# Reading a helical minibinder against a lipocalin-like domain, one candidate at a time

The binder covers a mixed patch of the target: greasy side chains on strands and loops, exposed backbone near the end of the chain, and a helix carrying both acidic and basic residues. The target is a lipocalin-like domain-containing protein from Pseudomonadota, and the sequence shown may be only one domain of it. The binder is a 63-residue bundle of three helices. Every structure and outcome here is computed, not measured, so experiments could disagree.

Target sequence: MSAAHKMTGLLVCLLPLALPAHAATDNRQLLGTWTLTASDNVNPDGSRLHLYGDDPQGTLNFDATGHYSLQIMSKVRPKFAANDKSKGTPEEYRATVVGTQCHFGTYTINEKDHTITMHVEHATYSNWEGANLTWPYTVDSERATFTVPHPSIGGPGVYGEIAYVRTH

Starting binder: MVEEIRRLLDLIENSGDAAVRRAARDRINEMGKSRKSMPDEARRILQLALIAAWVNHNQERAQ

In the starting model, helix 3 of the binder does most of the covering. Its Trp54 lies against the target's Asn41, Asn43, Leu49, Gly154 and Val158, while Ile51 meets target Leu49 and Ile153. Salt bridges surround this core: binder Arg6 with target Glu91, Glu13 with Arg94, and Arg35 with Asp54. This design is the first baseline. All replacements below are in the binder.

1. In the event of glycine in place of Leu9 and valine in place of Ile45, affinity for the target will probably stay put. Leu9 only grazes target Arg94, and glycine gives up that touch. Ile45 rests on target Glu91, where the shorter valine makes lighter contact. Little contact is at stake, which may be why little changes. The baseline stays.

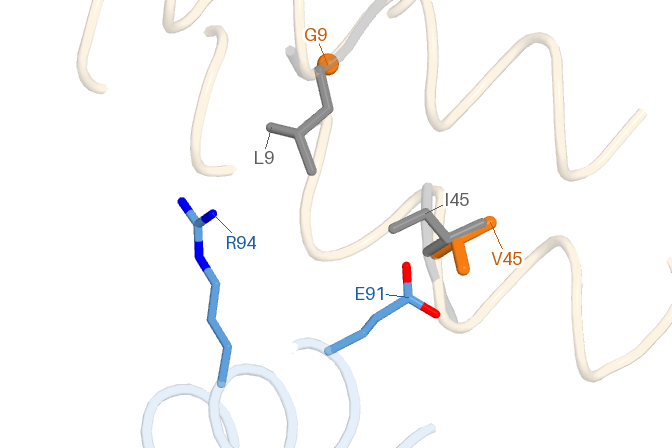
Glycine in place of Leu9 and valine in place of Ile45, near target Glu91 and Arg94, with the old side chains gray, the new ones orange and the target blue. Only one of the repeated predictions is pictured each time, with dashes for its possible hydrogen bonds; only those that persist from model to model count as bonds in the text.

2. The thing to know about methionine in place of Arg35, leucine in place of Arg44 and histidine in place of Leu48 is that the set is predicted to weaken the interaction with the target. Met35 still touches target Asp54 but, being uncharged, cannot keep Arg35's salt bridge. Leu44 holds the old contacts with Val76 and Pro78, and His48 gains a hydrogen bond to Arg94. Elsewhere, Glu13 loses its salt bridge with Arg94. The loss of charge pairing probably contributes, and the baseline stays.

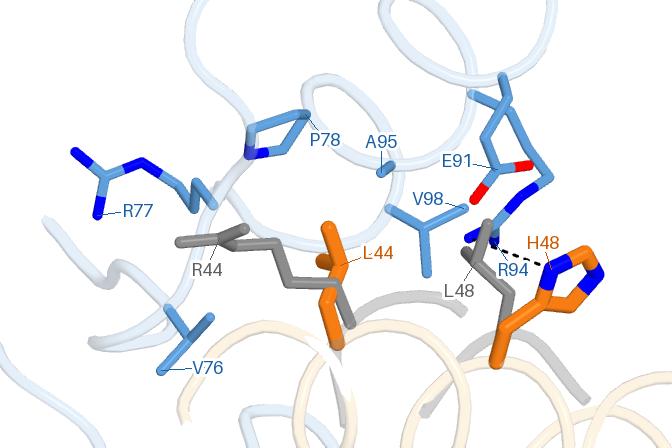
Leucine in place of Arg44 and histidine in place of Leu48, beside target Val76, Pro78, Arg94 and Ala95.

3. Entry — leucine in place of Arg6, lysine in place of Arg44 and methionine in place of Ile45, binder against the target: a predicted regression from the baseline. Arg6 pairs with target Glu91; Leu6 only grazes it. Lys44 keeps Val76 and Pro78 and adds Arg77, a neighbor of like charge. Met45 still rests on Glu91. The lost salt bridge at position 6 is a plausible cause, though not an isolated one. The baseline stays.

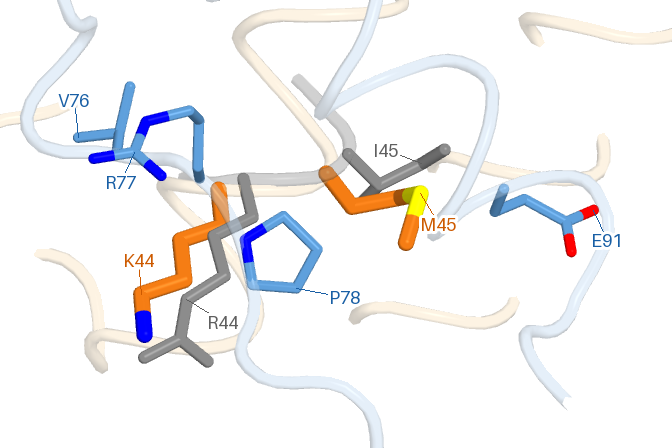
Lysine in place of Arg44 and methionine in place of Ile45, near target Val76, Arg77, Pro78 and Glu91.

4. In the event of methionine in place of Leu9, tyrosine in place of Leu48 and phenylalanine in place of Ile51, affinity for the target will probably decrease sharply. In the baseline, Leu48 covers target Arg94 and Ala95, and Ile51 covers Leu49 and Ile153. The model finds no reliable placement for this candidate, so its new contacts can't be read. Two bulkier rings may simply crowd the surface. The baseline stays.

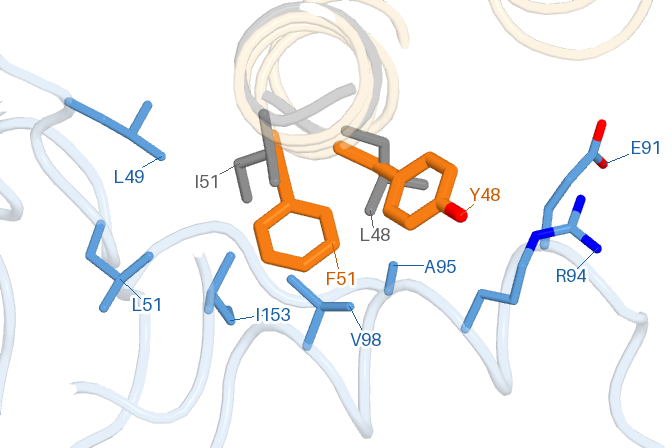
Tyrosine in place of Leu48 and phenylalanine in place of Ile51, near target Leu49, Arg94, Ala95 and Ile153.

5. The thing to know about isoleucine in place of Leu9, glutamine in place of Glu13 and glutamine in place of Leu50 is that together they are predicted to weaken the interaction with the target severely. Glu13 pairs with target Arg94, and neutral glutamine cannot form that salt bridge. Leu50 lightly touches Leu49, a greasy neighbor for a polar side chain. The lost charge may matter, but the modelled placement is too uncertain to show it. The baseline stays.

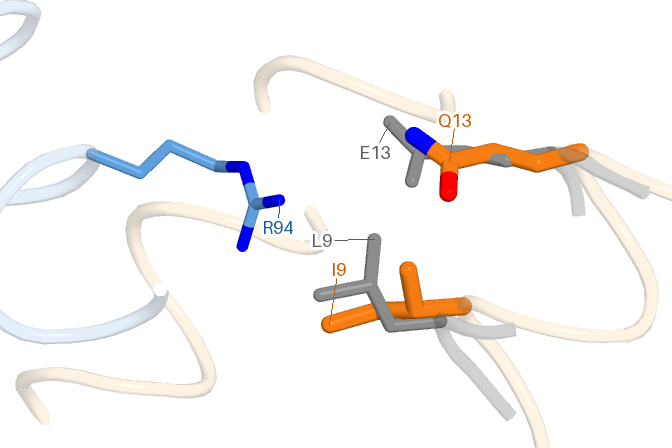
Isoleucine in place of Leu9 and glutamine in place of Glu13, beside target Arg94.

6. Entry — glutamine in place of Arg35, aspartate in place of Ala52 and tyrosine in place of Trp54, binder against the target: a large predicted regression from the baseline. Arg35 starts with a salt bridge to target Asp54, Ala52 grazes Arg94, and Trp54 spans Asn41 to Val158. Gln35 lacks the charge to pair with Asp54, which may be part of the cost. With no dependable pose, the three effects can't be separated. The baseline stays.

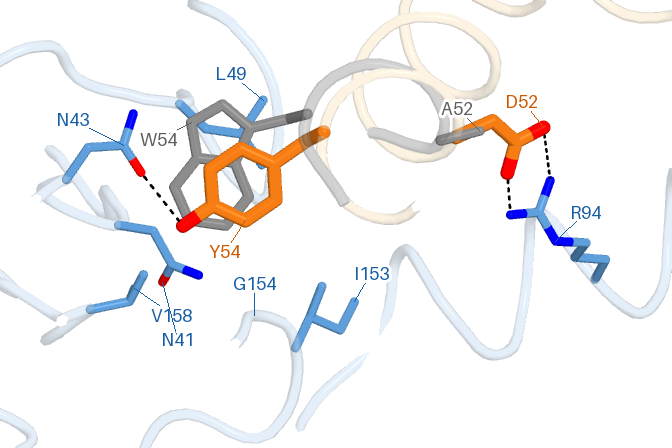
Aspartate in place of Ala52 and tyrosine in place of Trp54, near target Asn41, Asn43, Leu49, Arg94 and Val158.

7. In the event of glutamate in place of Leu50, valine in place of Ile51 and aspartate in place of Ala52, affinity for the target will probably drop by a large margin. Leu50 and Ile51 both start against target Leu49, and Ile51 also reaches Ile153. Placing charge beside those greasy residues is a likely burden, though again the model gives no trustworthy pose to check. The baseline stays.

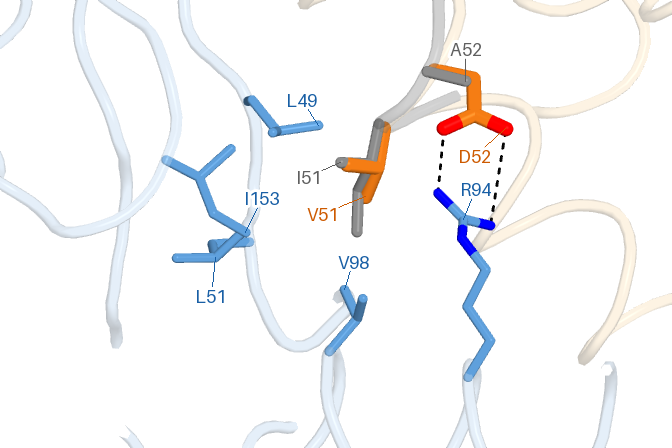
Valine in place of Ile51 and aspartate in place of Ala52, near target Leu49, Arg94, Val98 and Ile153.

8. The thing to know about tyrosine in place of Arg44 and phenylalanine in place of Trp54 is that the pair is predicted to strengthen the interaction with the target. Tyr44 keeps target Val76 and Pro78 and adds Glu91 and Ala95. Phe54 keeps tryptophan's contacts, adds Val42 and Arg48, and its backbone hydrogen-bonds to Asn43. His57 gains a hydrogen bond to Asp45, while Arg61 loses one to the backbone of Pro156. Aromatic rings seem to suit these greasy patches. Both replacements carry forward in the new baseline.

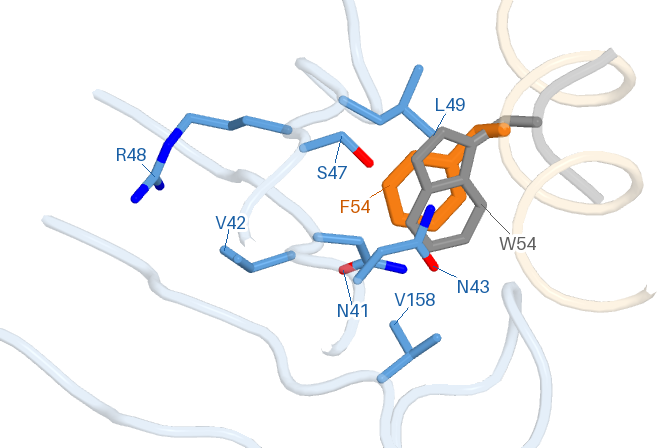
Phenylalanine in place of Trp54, against target Asn41, Val42, Asn43, Arg48, Leu49 and Val158.

9. Entry — alanine in place of Gly32 and glycine in place of Ser34, binder against the target: no predicted change from the baseline. Neither position has a lasting contact with the target before or after, which fits the flat result. The baseline stays.

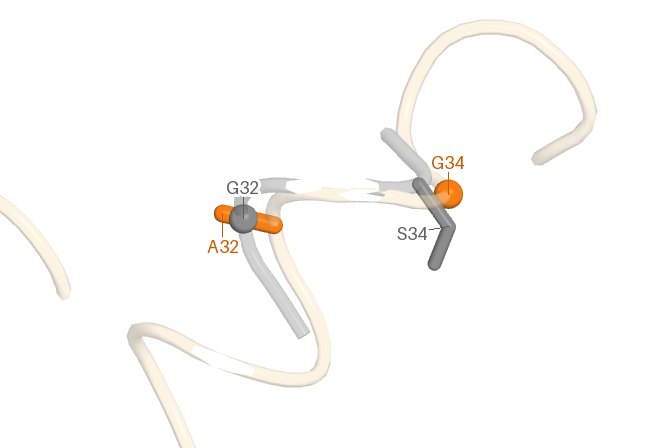
Alanine in place of Gly32 and glycine in place of Ser34, with no target residue close enough to draw.

10. In the event of histidine in place of Gln47, tyrosine in place of Ile51 and valine in place of Phe54, affinity for the target will probably fall steeply. Val54 keeps only Leu49 of the seven target residues Phe54 covers. Tyr51 trades Leu49 for Ile153 while holding Val98, and His47 keeps a hydrogen bond to the backbone of Leu51 but not to that of His50. Valine is probably too small to fill phenylalanine's space. The baseline stays.

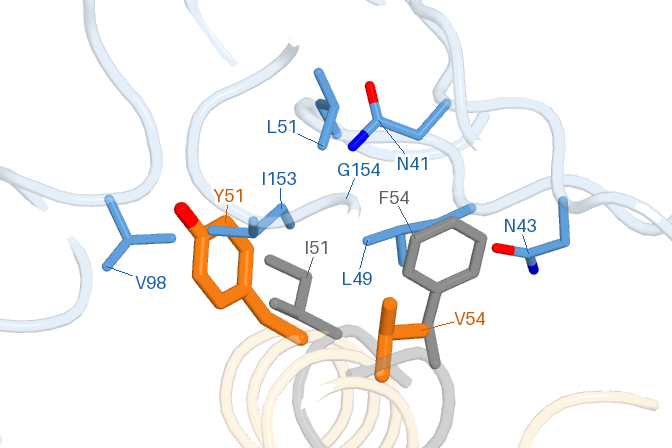
Tyrosine in place of Ile51 and valine in place of Phe54, near target Asn43, Leu49, Val98 and Ile153.

11. The thing to know about lysine in place of Arg35, proline in place of Ile51 and leucine in place of Phe54 is that they are predicted to weaken the interaction with the target greatly. Lys35 keeps the positive charge facing target Asp54, and Leu54 stays greasy but loses the ring. Proline tends to break helices, and position 51 sits within helix 3, so it is a strong suspect. No settled pose confirms this. The baseline stays.

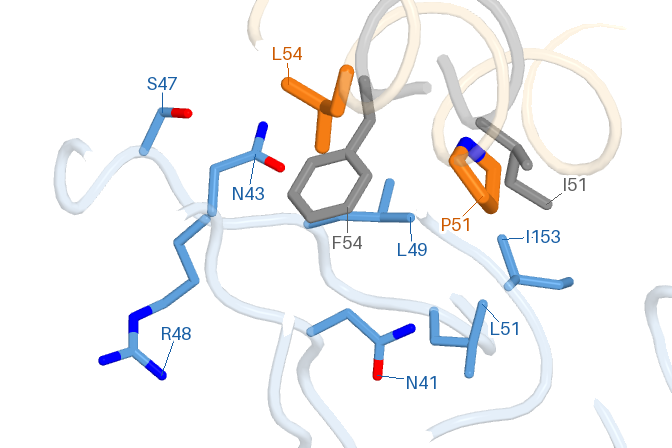
Proline in place of Ile51 and leucine in place of Phe54, laid onto the earlier pose near target Asn41, Asn43, Leu49 and Ile153.

12. Entry — glutamate in place of Arg43 and leucine in place of Asn58, binder against the target: a steep predicted regression from the baseline. Asn58 hydrogen-bonds to the backbone of target Gly154 and Pro156. Leu58 touches more residues, including Pro44 and Val158, but its side chain cannot hydrogen-bond. That loss may outweigh the added greasy contact. Glu43 still rests on Val76, so its share is unclear. The baseline stays.

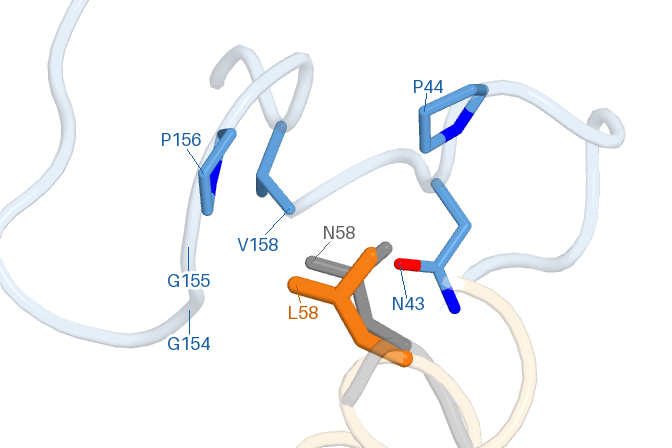
Leucine in place of Asn58, near target Asn43, Pro44, Gly154, Pro156 and Val158.

13. In the event of aspartate in place of Glu13, phenylalanine in place of Tyr44 and isoleucine in place of Phe54, affinity for the target will probably decrease by a wide margin. Asp13 keeps the negative charge for target Arg94 on a shorter side chain, Phe44 drops only a hydroxyl, and Ile54 swaps a flat ring for a branched chain. The missing ring at 54 may hurt, but the pose is too unsure to assign blame. The baseline stays.

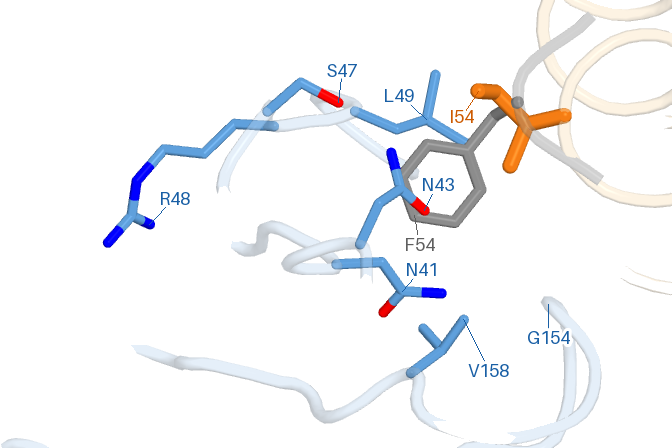
Isoleucine in place of Phe54, near target Asn41, Asn43, Arg48, Leu49 and Val158.

14. The thing to know about tyrosine in place of Arg6, phenylalanine in place of Tyr44 and methionine in place of Phe54 is that they are predicted to weaken the interaction with the target by a large amount. Tyr6 touches target Glu91 without a salt bridge, and Phe44 loses its contact with that same residue. Met54 keeps only Asn43 and Leu49. A flexible chain is probably a poor stand-in for the ring at 54. The baseline stays.

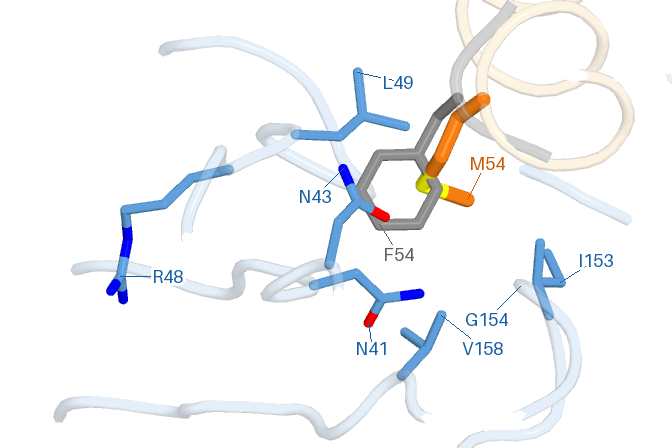
Methionine in place of Phe54, near target Asn41, Asn43, Arg48, Leu49 and Val158.

15. Entry — isoleucine in place of Glu13, histidine in place of Tyr44 and glutamine in place of Asn58, binder against the target: a severe predicted regression from the baseline. Ile13 has no charge for target Arg94 and loses contact altogether. His44 keeps Pro78 and Ala95 but not Val76 or Glu91. Gln58 retains the hydrogen bond to the backbone of Pro156 but not the one to Gly154. The lost salt bridge is one likely factor among several. The baseline stays.

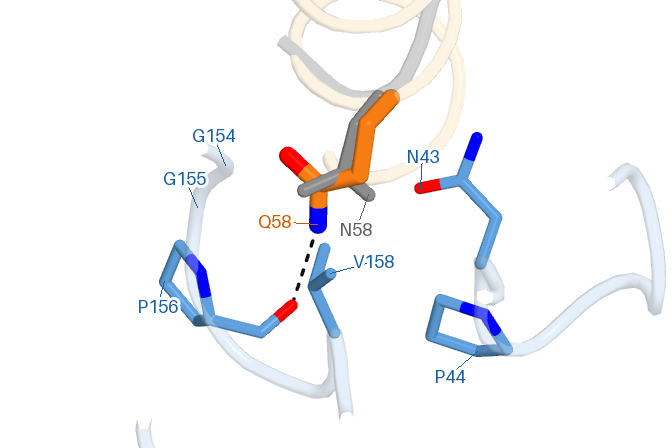
Glutamine in place of Asn58, near target Asn43, Gly154, Gly155, Pro156 and Val158.

16. In the event of alanine in place of Gly32, valine in place of Leu46 and serine in place of Asn56, affinity for the target will probably increase. None of the three positions touches the target before or after. Elsewhere, Lys36 gains contact with target Asp54, while the backbone of Phe54 loses its hydrogen bond to Asn43. These contacts don't explain the gain. All three replacements carry forward in the new baseline.

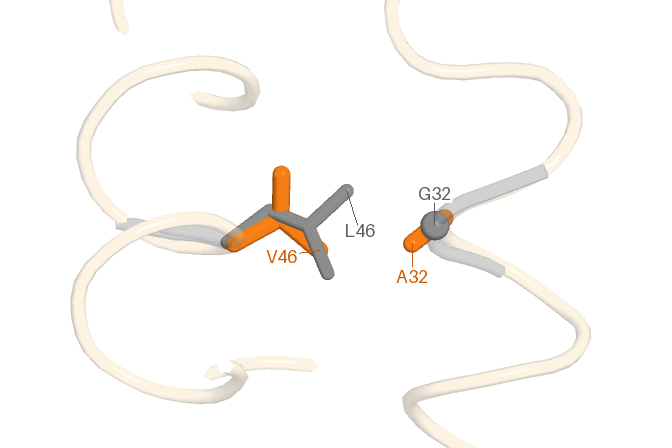
Alanine in place of Gly32 and valine in place of Leu46, with no target residue close enough to draw.

17. The thing to know about glycine in place of Ser34 and glutamate in place of Gln59 is that they are predicted to leave the interaction with the target alone. Neither position makes lasting contact in either version, so even the added negative charge at 59 has no evident partner. The baseline stays.

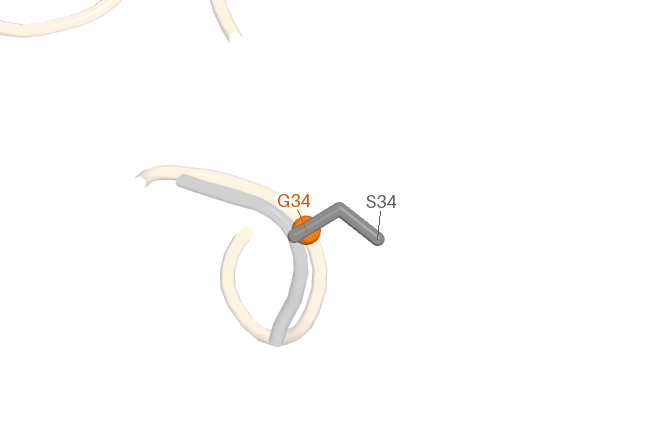
Glycine in place of Ser34, with no target residue close enough to draw.

18. Entry — lysine in place of Asn14, tryptophan in place of Phe54 and arginine in place of His57, binder against the target: a predicted regression from the baseline. Arg57 turns a hydrogen bond with target Asp45 into a salt bridge. Trp54 gains Ser47 but loses Gly154, and Asn58 loses its hydrogen bond to the backbone of Pro156. The larger tryptophan may fit less well here, whatever the new charge pair offers. The baseline stays.

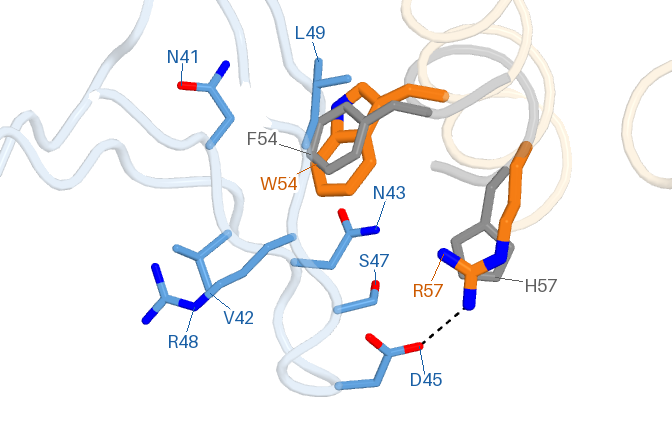
Tryptophan in place of Phe54 and arginine in place of His57, near target Asn43, Asp45, Ser47 and Leu49.

19. In the event of phenylalanine in place of Arg43, lysine in place of Ile45 and asparagine in place of Val55, affinity for the target will probably decrease sharply. Phe43 still rests on target Val76, and Lys45 gains a salt bridge with Glu91. Asn55 grazes Ile153 and Gly154 as valine did, while Phe54 loses Gly154. Polar asparagine beside Ile153 may be a poor match, but the contacts don't account for so large a drop. The baseline stays.

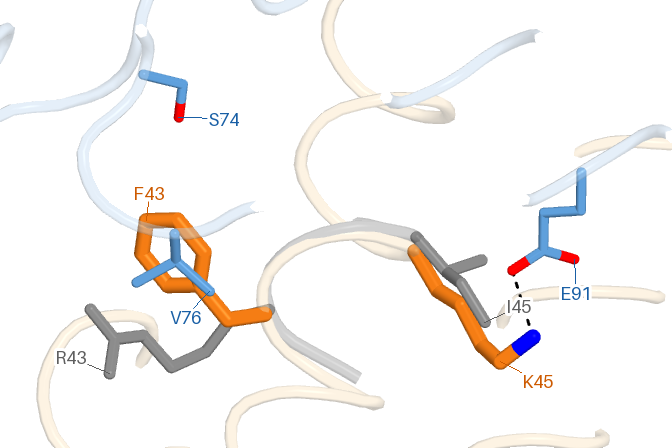
Phenylalanine in place of Arg43 and lysine in place of Ile45, near target Ser74, Val76 and Glu91.

The best design overall is the candidate from paragraph 16, predicted to be far better than the starting binder. It carries Ala32, Tyr44, Val46, Phe54 and Ser56.

Final binder: MVEEIRRLLDLIENSGDAAVRRAARDRINEMAKSRKSMPDEARYIVQLALIAAFVSHNQERAQ

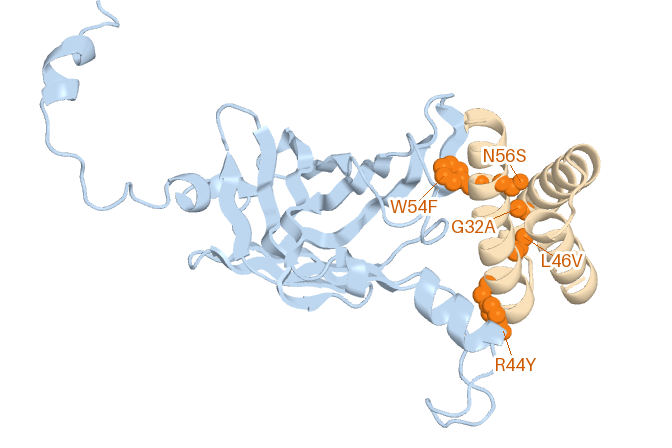
The whole final complex, with the target pale blue, the binder pale orange, and the side chains that differ from the start shown as orange spheres.

What does this target want from a binder? The predictions favor a greasy, ring-bearing center on helix 3. Phenylalanine at 54 is the preferred fit over target Leu49, Val158 and the nearby asparagines; candidates with tryptophan, tyrosine, leucine, isoleucine, valine or methionine there all rank lower. Tyrosine at 44 suits Val76, Pro78 and Ala95, and isoleucine at 51 suits Leu49 and Val98. Asparagine at 58 offers a compact polar side chain to the backbone around Pro156.

Around that center, the predictions favor charges that match: Arg6 for target Glu91, Glu13 for Arg94 and Arg35 for Asp54. Every candidate that alters one of these ranks lower, but always with other replacements alongside, so no single cost is known. An extra salt bridge, as at 45 or 57, did not rescue its candidate.

It seems wise to avoid proline at 51 and acidic residues at 50 and 52. Positions 34 and 59 look tolerant, while the gain from the replacements at 32, 46 and 56 remains shared and unexplained.